Shaping a minibinder for a helix-turn-helix domain protein

The starting design is a 71-residue minibinder that lays its second and third helices against a helix-turn-helix domain protein from Streptobacillus moniliformis. All the structures and binding effects described here are computed predictions, and none is an experimental finding.

Target: MKKSSNFKFRLKEALKIKNISQRMLALQTNLAPATIANYLNGRNSAKYENIEKISKVLNVDPQWLDGYDVPFSNLYANYSFTAEEKKYLDNWLNTNQLYFDSLNITSIDKENLKQAMIESFIRSLKNKDK

Starting design: SRRQRRRNRRIARRYLRRLYRLNPRIRNYPRLRRALKKIIDKLAKQEPTEKEAKAIEGLAKNMEKFVKFLE

In silico complex, binder last:
Amino acid sequence: MKKSSNFKFRLKEALKIKNISQRMLALQTNLAPATIANYLNGRNSAKYENIEKISKVLNVDPQWLDGYDVPFSNLYANYSFTAEEKKYLDNWLNTNQLYFDSLNITSIDKENLKQAMIESFIRSLKNKDK
Amino acid sequence: SRRQRRRNRRIARRYLRRLYRLNPRIRNYPRLRRALKKIIDKLAKQEPTEKEAKAIEGLAKNMEKFVKFLE
């Protein structure tokens, strides 16, 4: 598995995308604020346990967060879409683009909503199978 | 500006109730609920334009089309 980034850079990126402050991340992960700050400035590496805790709070793939070349949210990439399902997803994303463009909100908030909608689509597919 | 804050909260609550009527399955997806609520709350502070209100409703309605496709 290729590694094309690192935890420091990916953590900064994820906080921006998810619009979560350092302080809020520390609170939600039950990690000391100094621990998060030292990850962001590169002074400390993180054990995988802490990468996993942070990834769960931020809802991102822990291997992506650790700098590996995998999808941003690999937790929901395990579903194998049929060709018809992929076509529907692509069409749905294209149809919604004008709605996303019409919202006067940050690009990070738009991306969070888009990911949440994709997640709910995948969960709906799993529930139909049960 | 207390009057404006009360109006904004009413607007946000009305949009959330409308979204749940258009797509009741939103209740089953806590991350989606939180993401939508955050956006509606932000837009309510600045009083959403008609275009922005329609965009939020369109997203919720198009989510329902996905569910119907699966049925």

Binder helix 2 sets L32, L36 and I39 against a stretch formed by the target's I105, L113, A116 and M117, flanked by salt bridges to D109 and E119. Helix 3 runs past target L103 and Y99 toward W92 and F121. Residues numbered above 71 belong to the target, and the rest to the binder unless stated otherwise. Each round mutates the parent, the best design so far.

Does Y29W/I39W give the target a stronger partner? Loop residue Y29 touches S120 and R123 and hydrogen-bonds to S124, while I39 rests on I105 and L113. No, a weaker one is predicted, and the parent stays. The variant cannot be placed reliably, so contacts offer no explanation, though tryptophan may be too bulky at either site.

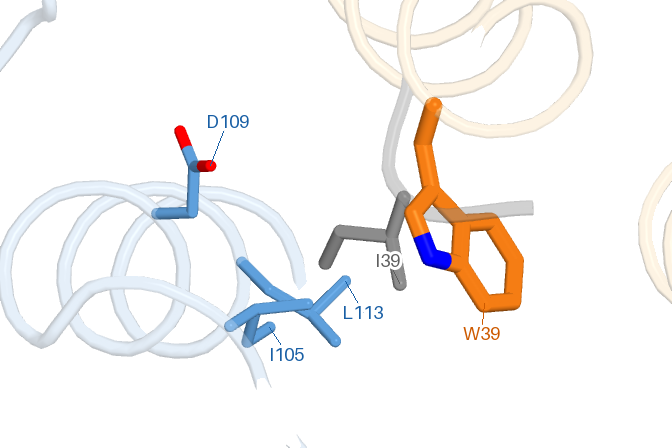
I39W laid onto the parent's pose, with the old side chain gray, the new one orange, and target I105, D109 and L113 blue. Only one of the repeated predictions is pictured each time, with dashes for its possible hydrogen bonds; only those that persist from model to model count as bonds in the text.

Is K51S/F66T harmful or helpful to the complex? In helix 3, K51 meets S102, and F66 lies against W92 and F121. Neither: the modelled effect is roughly neutral, and the pair is not kept. S51 only grazes S102, but T66 retains both aromatic neighbours and hydrogen-bonds to Y88 and W92, which may offset the lost ring.

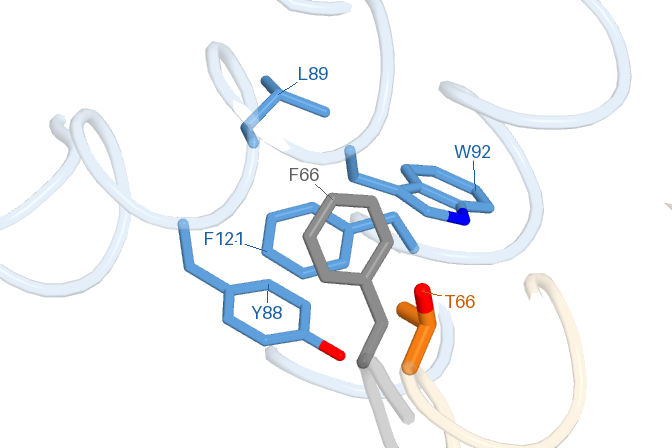
F66T beside target Y88, W92 and F121.

Would dropping N28R/F66I mean missing a better binder? N28, in the loop, has no steady contact, and F66 touches W92 and F121. Yes, predicted binding is far better, and this becomes the parent. R28 brushes R123 and N127, and I66 keeps W92. Elsewhere, I39 reaches F100 and Q46 hydrogen-bonds to the N104 backbone. The light contacts at the mutated sites hardly explain the gain, which may reflect better seating overall.

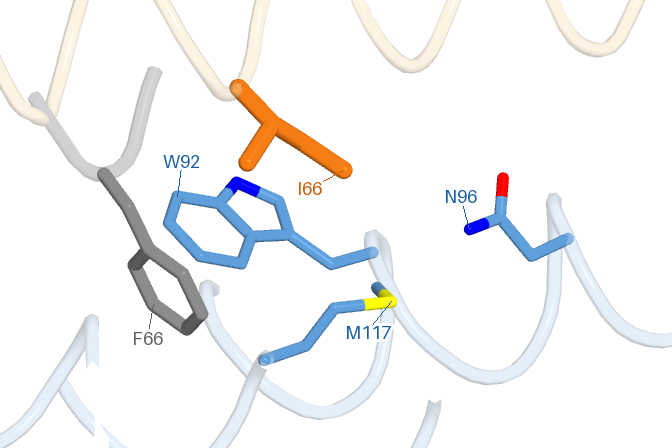
F66I near target W92, N96 and M117, with the old binder laid onto the new pose.

Does Q46H/A55L make a stronger partner than this new parent? Q46 holds the N104 backbone from a loop, and A55 in helix 3 sits against Y99 and L103. No, a far weaker one is predicted. H46 loses the hydrogen bond, and L55 picks up S102 as K51 lets it go. The missing bond or crowding by leucine could be responsible.

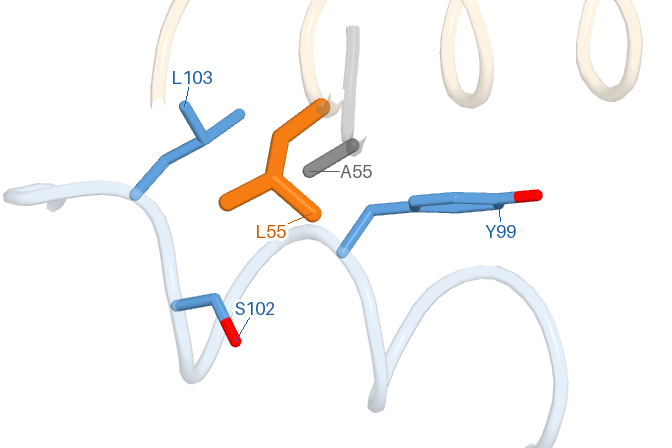
A55L among target Y99, S102 and L103.

Does R31Y/M63F harm or help? R31 in helix 2 lies along Q115 and A116, while M63 in helix 3 scarcely reaches N96. It does great harm to the modelled complex. Y31 turns to the target's I17, F63 meets W92 and S120, and I39 loses F100 and D109. The added rings may lever helix 2 out of position.

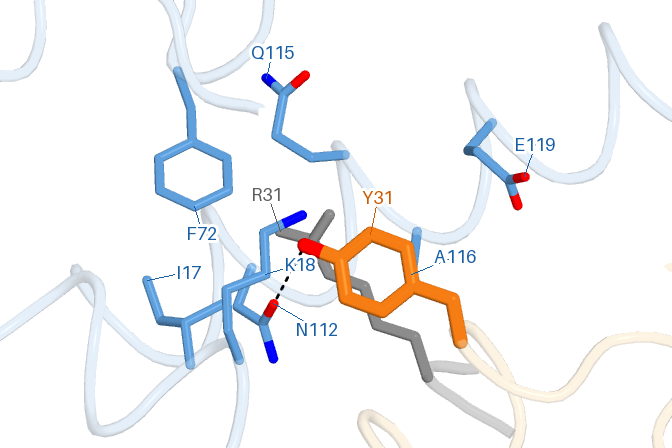
R31Y with target I17, Q115, A116 and E119.

Would we miss a better binder by passing over G58K/L59F? In helix 3, G58 skims Y99, and L59 nestles among N96, Y99 and F100. No, predicted binding declines. K58 leans on Y99, and F59 trades N96 for L113. I39, E52 and A55 each lose contact with a neighbour, suggesting that the larger side chains displace existing packing.

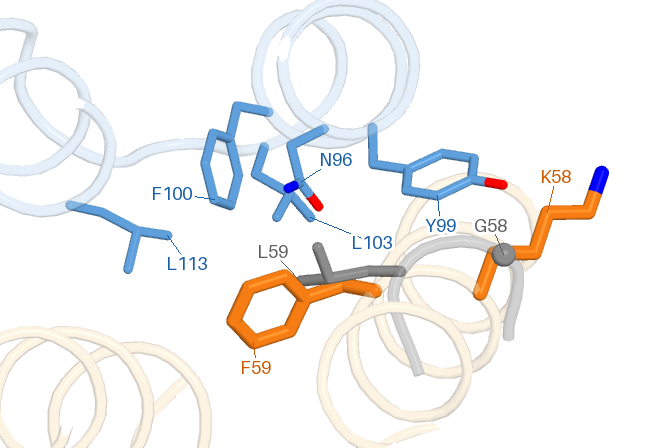
L59F and G58K near target N96, Y99, F100 and L113.

Is L32W/E52T a stronger partner for the target? L32 in helix 2 covers A116 and M117, and E52 in helix 3 rests on L103. No, it is computed to be much weaker. W32 adds W92 and a hydrogen bond to S120, but Y29 loses S120 and T52 hardly reaches L103. Tryptophan may be gaining its contacts at its neighbours' expense.

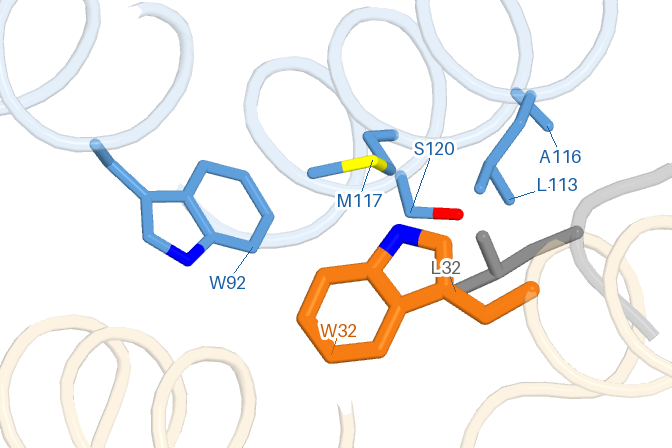
L32W beside target W92, A116, M117 and S120.

Is L32E/L70R harmful or helpful? L32 touches A116 and M117, while L70, at the end of helix 3, meets W92 and S120. Very harmful, by prediction. The binder shifts, E32 forms a salt bridge with the target's K18, and R70 just brushes S124. Charged groups are costly to bury, so they probably suit these leucine sites poorly.

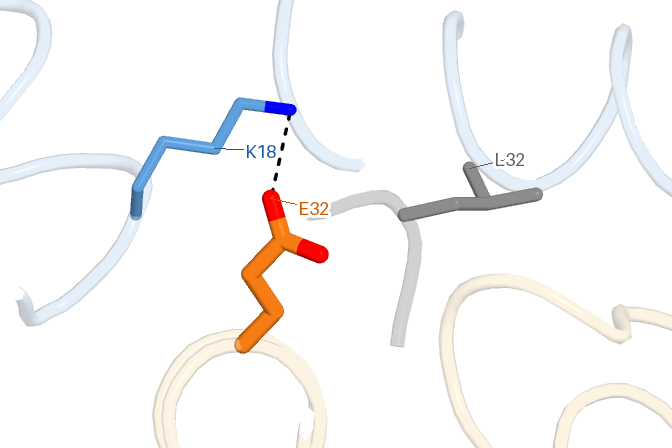
L32E and target K18, with the old binder laid onto the new pose.

Would leaving out K42N/M63L cost us a better binder? K42 in helix 2 forms a salt bridge with D109, and M63 grazes N96. No, expected binding is about the same, and the parent stays. N42 gives up the bridge and skims N104, while L63 behaves much like methionine. That bridge seems dispensable, perhaps because water competes for the charges.

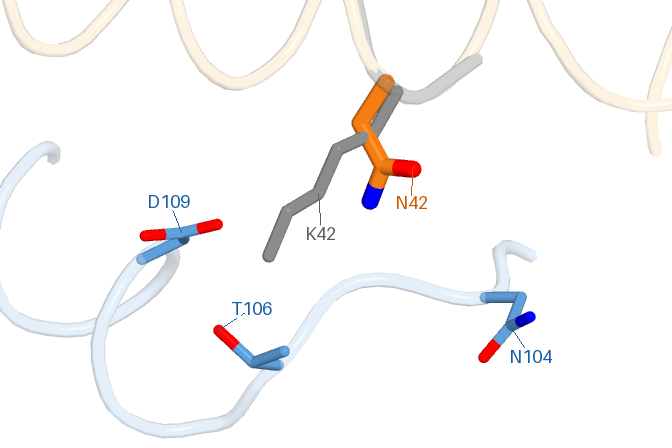
K42N near target N104, T106 and D109.

Does E52D/N62E offer the target a stronger partner? E52 lies on L103, and N62, midway along helix 3, touches T95 and hydrogen-bonds to N96. No, a far weaker one is predicted. The shorter D52 only grazes S102, L103 and N104. E62 touches T95 and Y99 and makes a backbone hydrogen bond with W92, but loses the bond to N96. Both reach and the amide's ability to donate a hydrogen bond may matter.

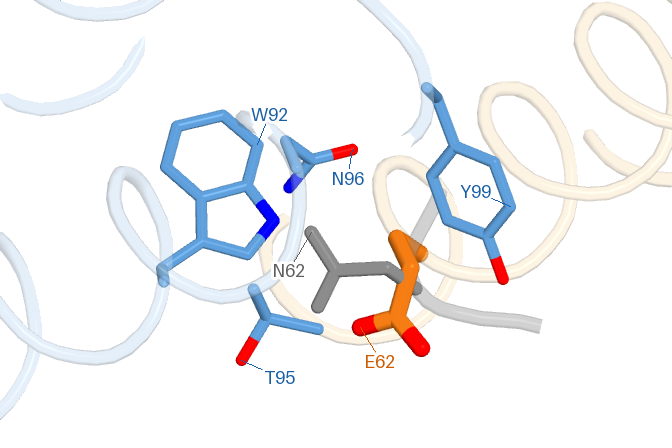
N62E among target W92, T95, N96 and Y99.

Does R28N/G58K hurt or help the complex? R28 lightly touches R123 and N127, as G58 does Y99. It hurts predicted binding badly. N28 has no steady partner, K58 lies on Y99, and I39 loses F100 and D109. This fits a role for R28 in seating the binder, although G58K appeared in an earlier losing pair and may share the blame.

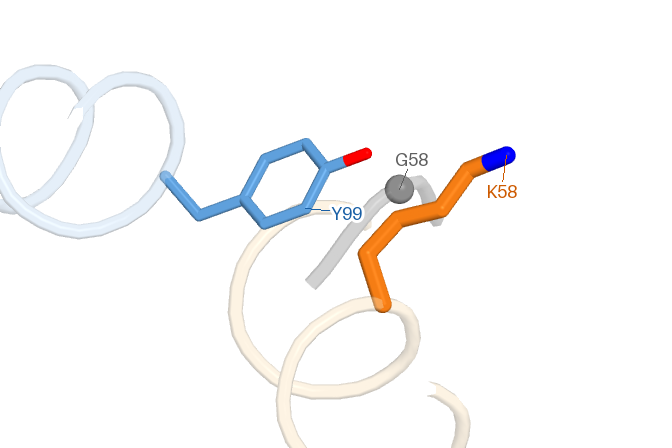
G58K beside target Y99.

If we drop R31W/F69L, do we miss a better binder? R31 meets Q115 and A116, and F69, late in helix 3, sits among Y88, W92 and F121. No, computed binding falls steeply. W31 spreads over A116, E119 and R123 and hydrogen-bonds to S120 and the A116 backbone, but L69 keeps only Y88. The new bonds apparently cannot repay the lost aromatic packing, or the bulk at 31 is itself costly.

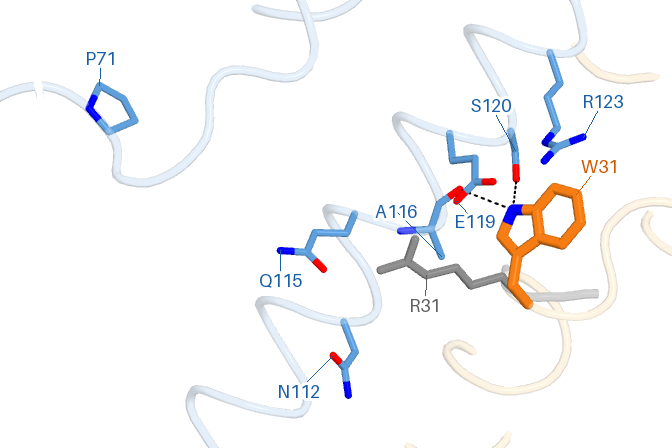
R31W with target A116, E119, S120 and R123.

Does A35S/I66F make a stronger partner than the parent? A35 in helix 2 touches N112 and L113, and I66 touches W92. Yes, a stronger one is predicted, and it becomes the parent. S35 keeps the same neighbours, while the restored F66 spans W92, M117 and F121. L36 also regains L113, and M63 reaches M117. The ring plausibly fills this nonpolar patch better, though serine's share is not isolated.

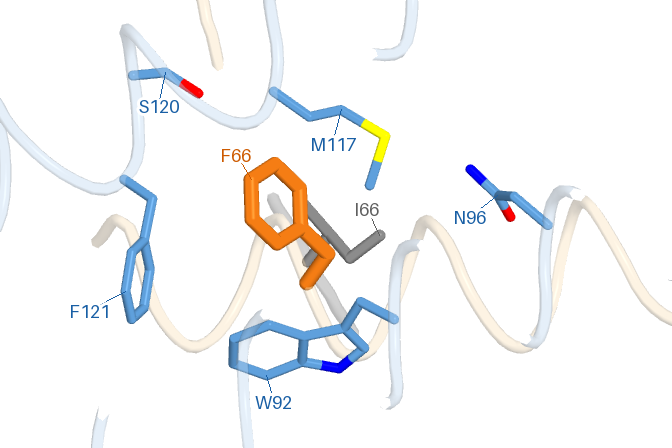
I66F among target W92, M117 and F121.

Is L32W/L43F harmful or helpful? Along helix 2, L32 covers A116 and M117, and L43 covers L103 and I105. Strongly harmful in the model. W32 gains no new partner, F43 loses I105, and S35, L36 and I39 all shed contacts. Both pairs containing L32W fare badly, suggesting limited room at 32.

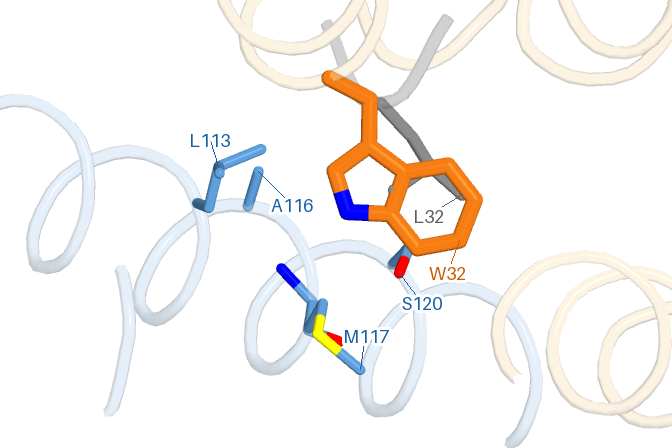
L32W near target L113, A116, M117 and S120.

Would setting aside R31T/F66I mean missing a better binder? R31 now forms a salt bridge with E119, and F66 spans W92, M117 and F121. No, predicted binding drops. T31 exchanges the bridge for contact with A116, and I66 holds only W92. Either loss could matter, and the result hints that the earlier gain with F66I owes more to N28R.

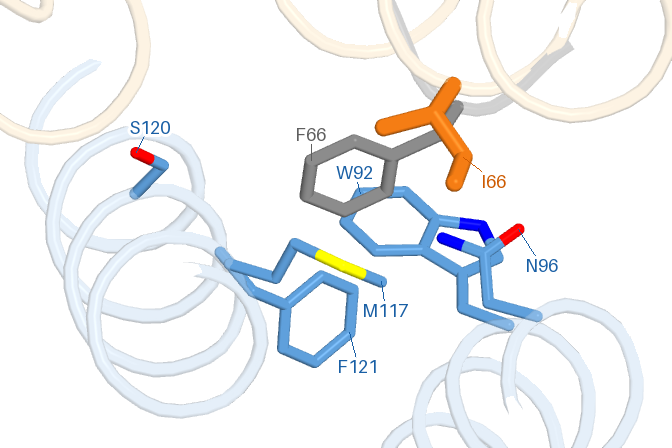
F66I beside target W92, M117 and F121.

Does the target get a stronger partner from I39Y/A55F? I39 is surrounded by F100, I105, D109 and L113, and A55 faces Y99 and L103. No, a far weaker one is expected. No dependable arrangement emerges, so there are no contacts to interpret. Large rings may simply overfill these snug sites.

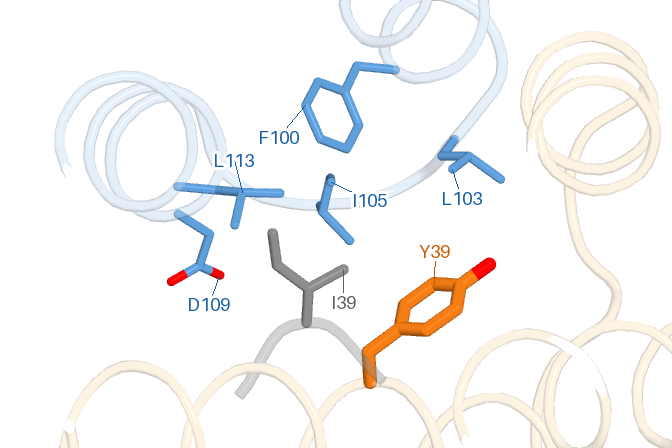
I39Y laid onto the parent's pose, with target F100, I105, D109 and L113.

Does S35A/L59F harm or help? S35 touches N112 and L113, and L59 touches N96 and F100. Neither: the prediction is about level, and the parent stays. A35 keeps serine's neighbours, and F59 adds L113 while L36 loses it and I39 loses F100. The ring seems to redistribute packing without improving it.

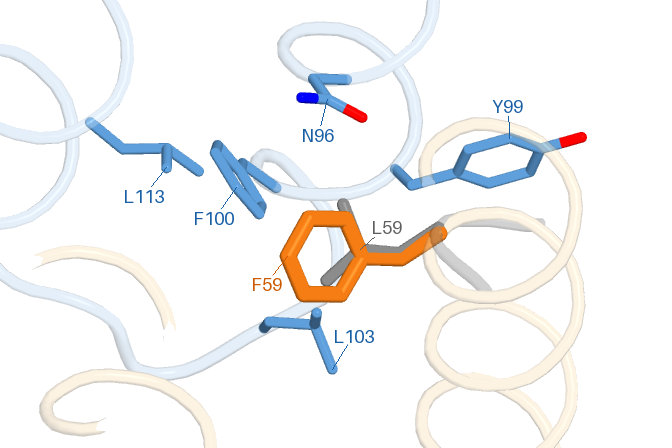
L59F among target N96, F100 and L113.

Would omitting S35Y/K42D lose us a better binder? S35 lies against N112 and L113, and K42 pairs with D109. No, modelled binding is much the same, and the pair is not kept. Y35 holds the same neighbours, while D42 puts a negative charge close to D109. Both sites may be open enough to tolerate such changes.

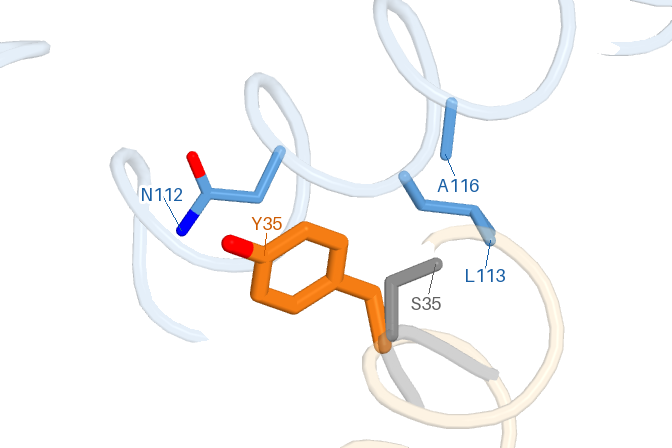
S35Y beside target N112, L113 and A116.

Does Y29H/F66W give the target a stronger partner? Y29 rests on S120 and R123, and F66 on W92, M117 and F121. No, a weaker one is predicted. H29 loses R123, and although W66 keeps its neighbours, N62 loses its hydrogen bond to the W92 backbone. The smaller ring at 29 may cover too little, or the larger one at 66 may nudge helix 3.

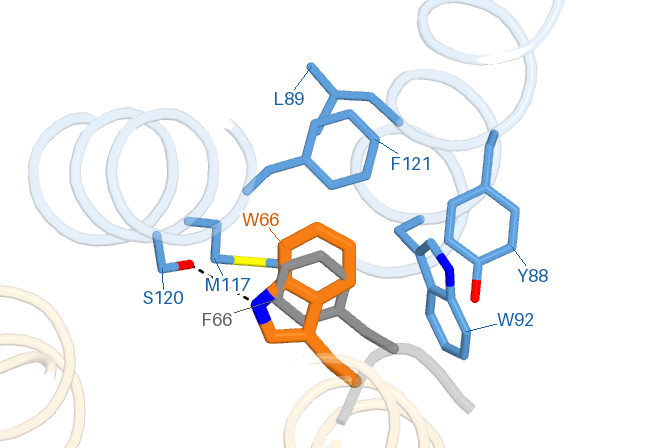
F66W among target W92, M117 and F121.

The best design overall comes from the A35S/I66F round. With F66 restored, it differs from the start only by N28R/A35S, and it is predicted to bind far better, through a confidently modelled interface.

Final design: SRRQRRRNRRIARRYLRRLYRLNPRIRRYPRLRRSLKKIIDKLAKQEPTEKEAKAIEGLAKNMEKFVKFLE

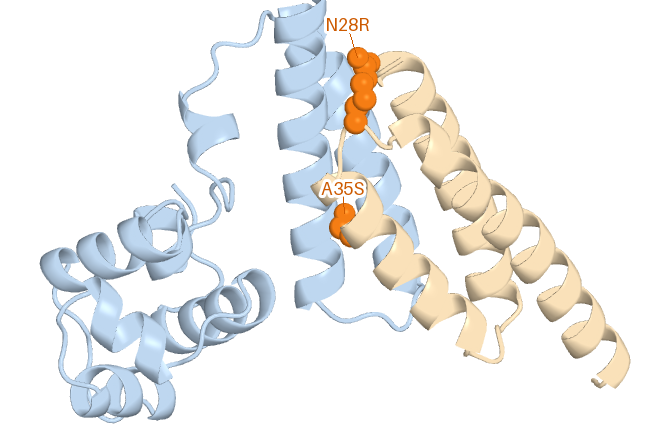
The final complex, with the target pale blue, the binder pale orange, and side chains that differ from the start as orange spheres.

So what does this target want from a binder? The predictions favor a closely fitted nonpolar face. On helix 2, that means medium aliphatic side chains at 32, 36, 39 and 43, against target F100, L103, I105, L113, A116 and M117. On helix 3, it means a small residue at 55, leucine or perhaps phenylalanine at 59, and phenylalanines at 66 and 69 against W92 and F121, followed by leucine at 70.

Around that face, they favor arginine at 28, tyrosine at 29, arginine at 31 near E119, and amides at 46 and 62 that hydrogen-bond to N104 and N96. Positions 35 and 42 look tolerant. Since the mutations come in pairs, each of these preferences is an inference. The predictions argue against large rings at 31, 32, 39 and 55, charges at 32 and 70, and a shorter side chain at 52. They also warn against judging a residue by its own new contacts without asking what its neighbours lose.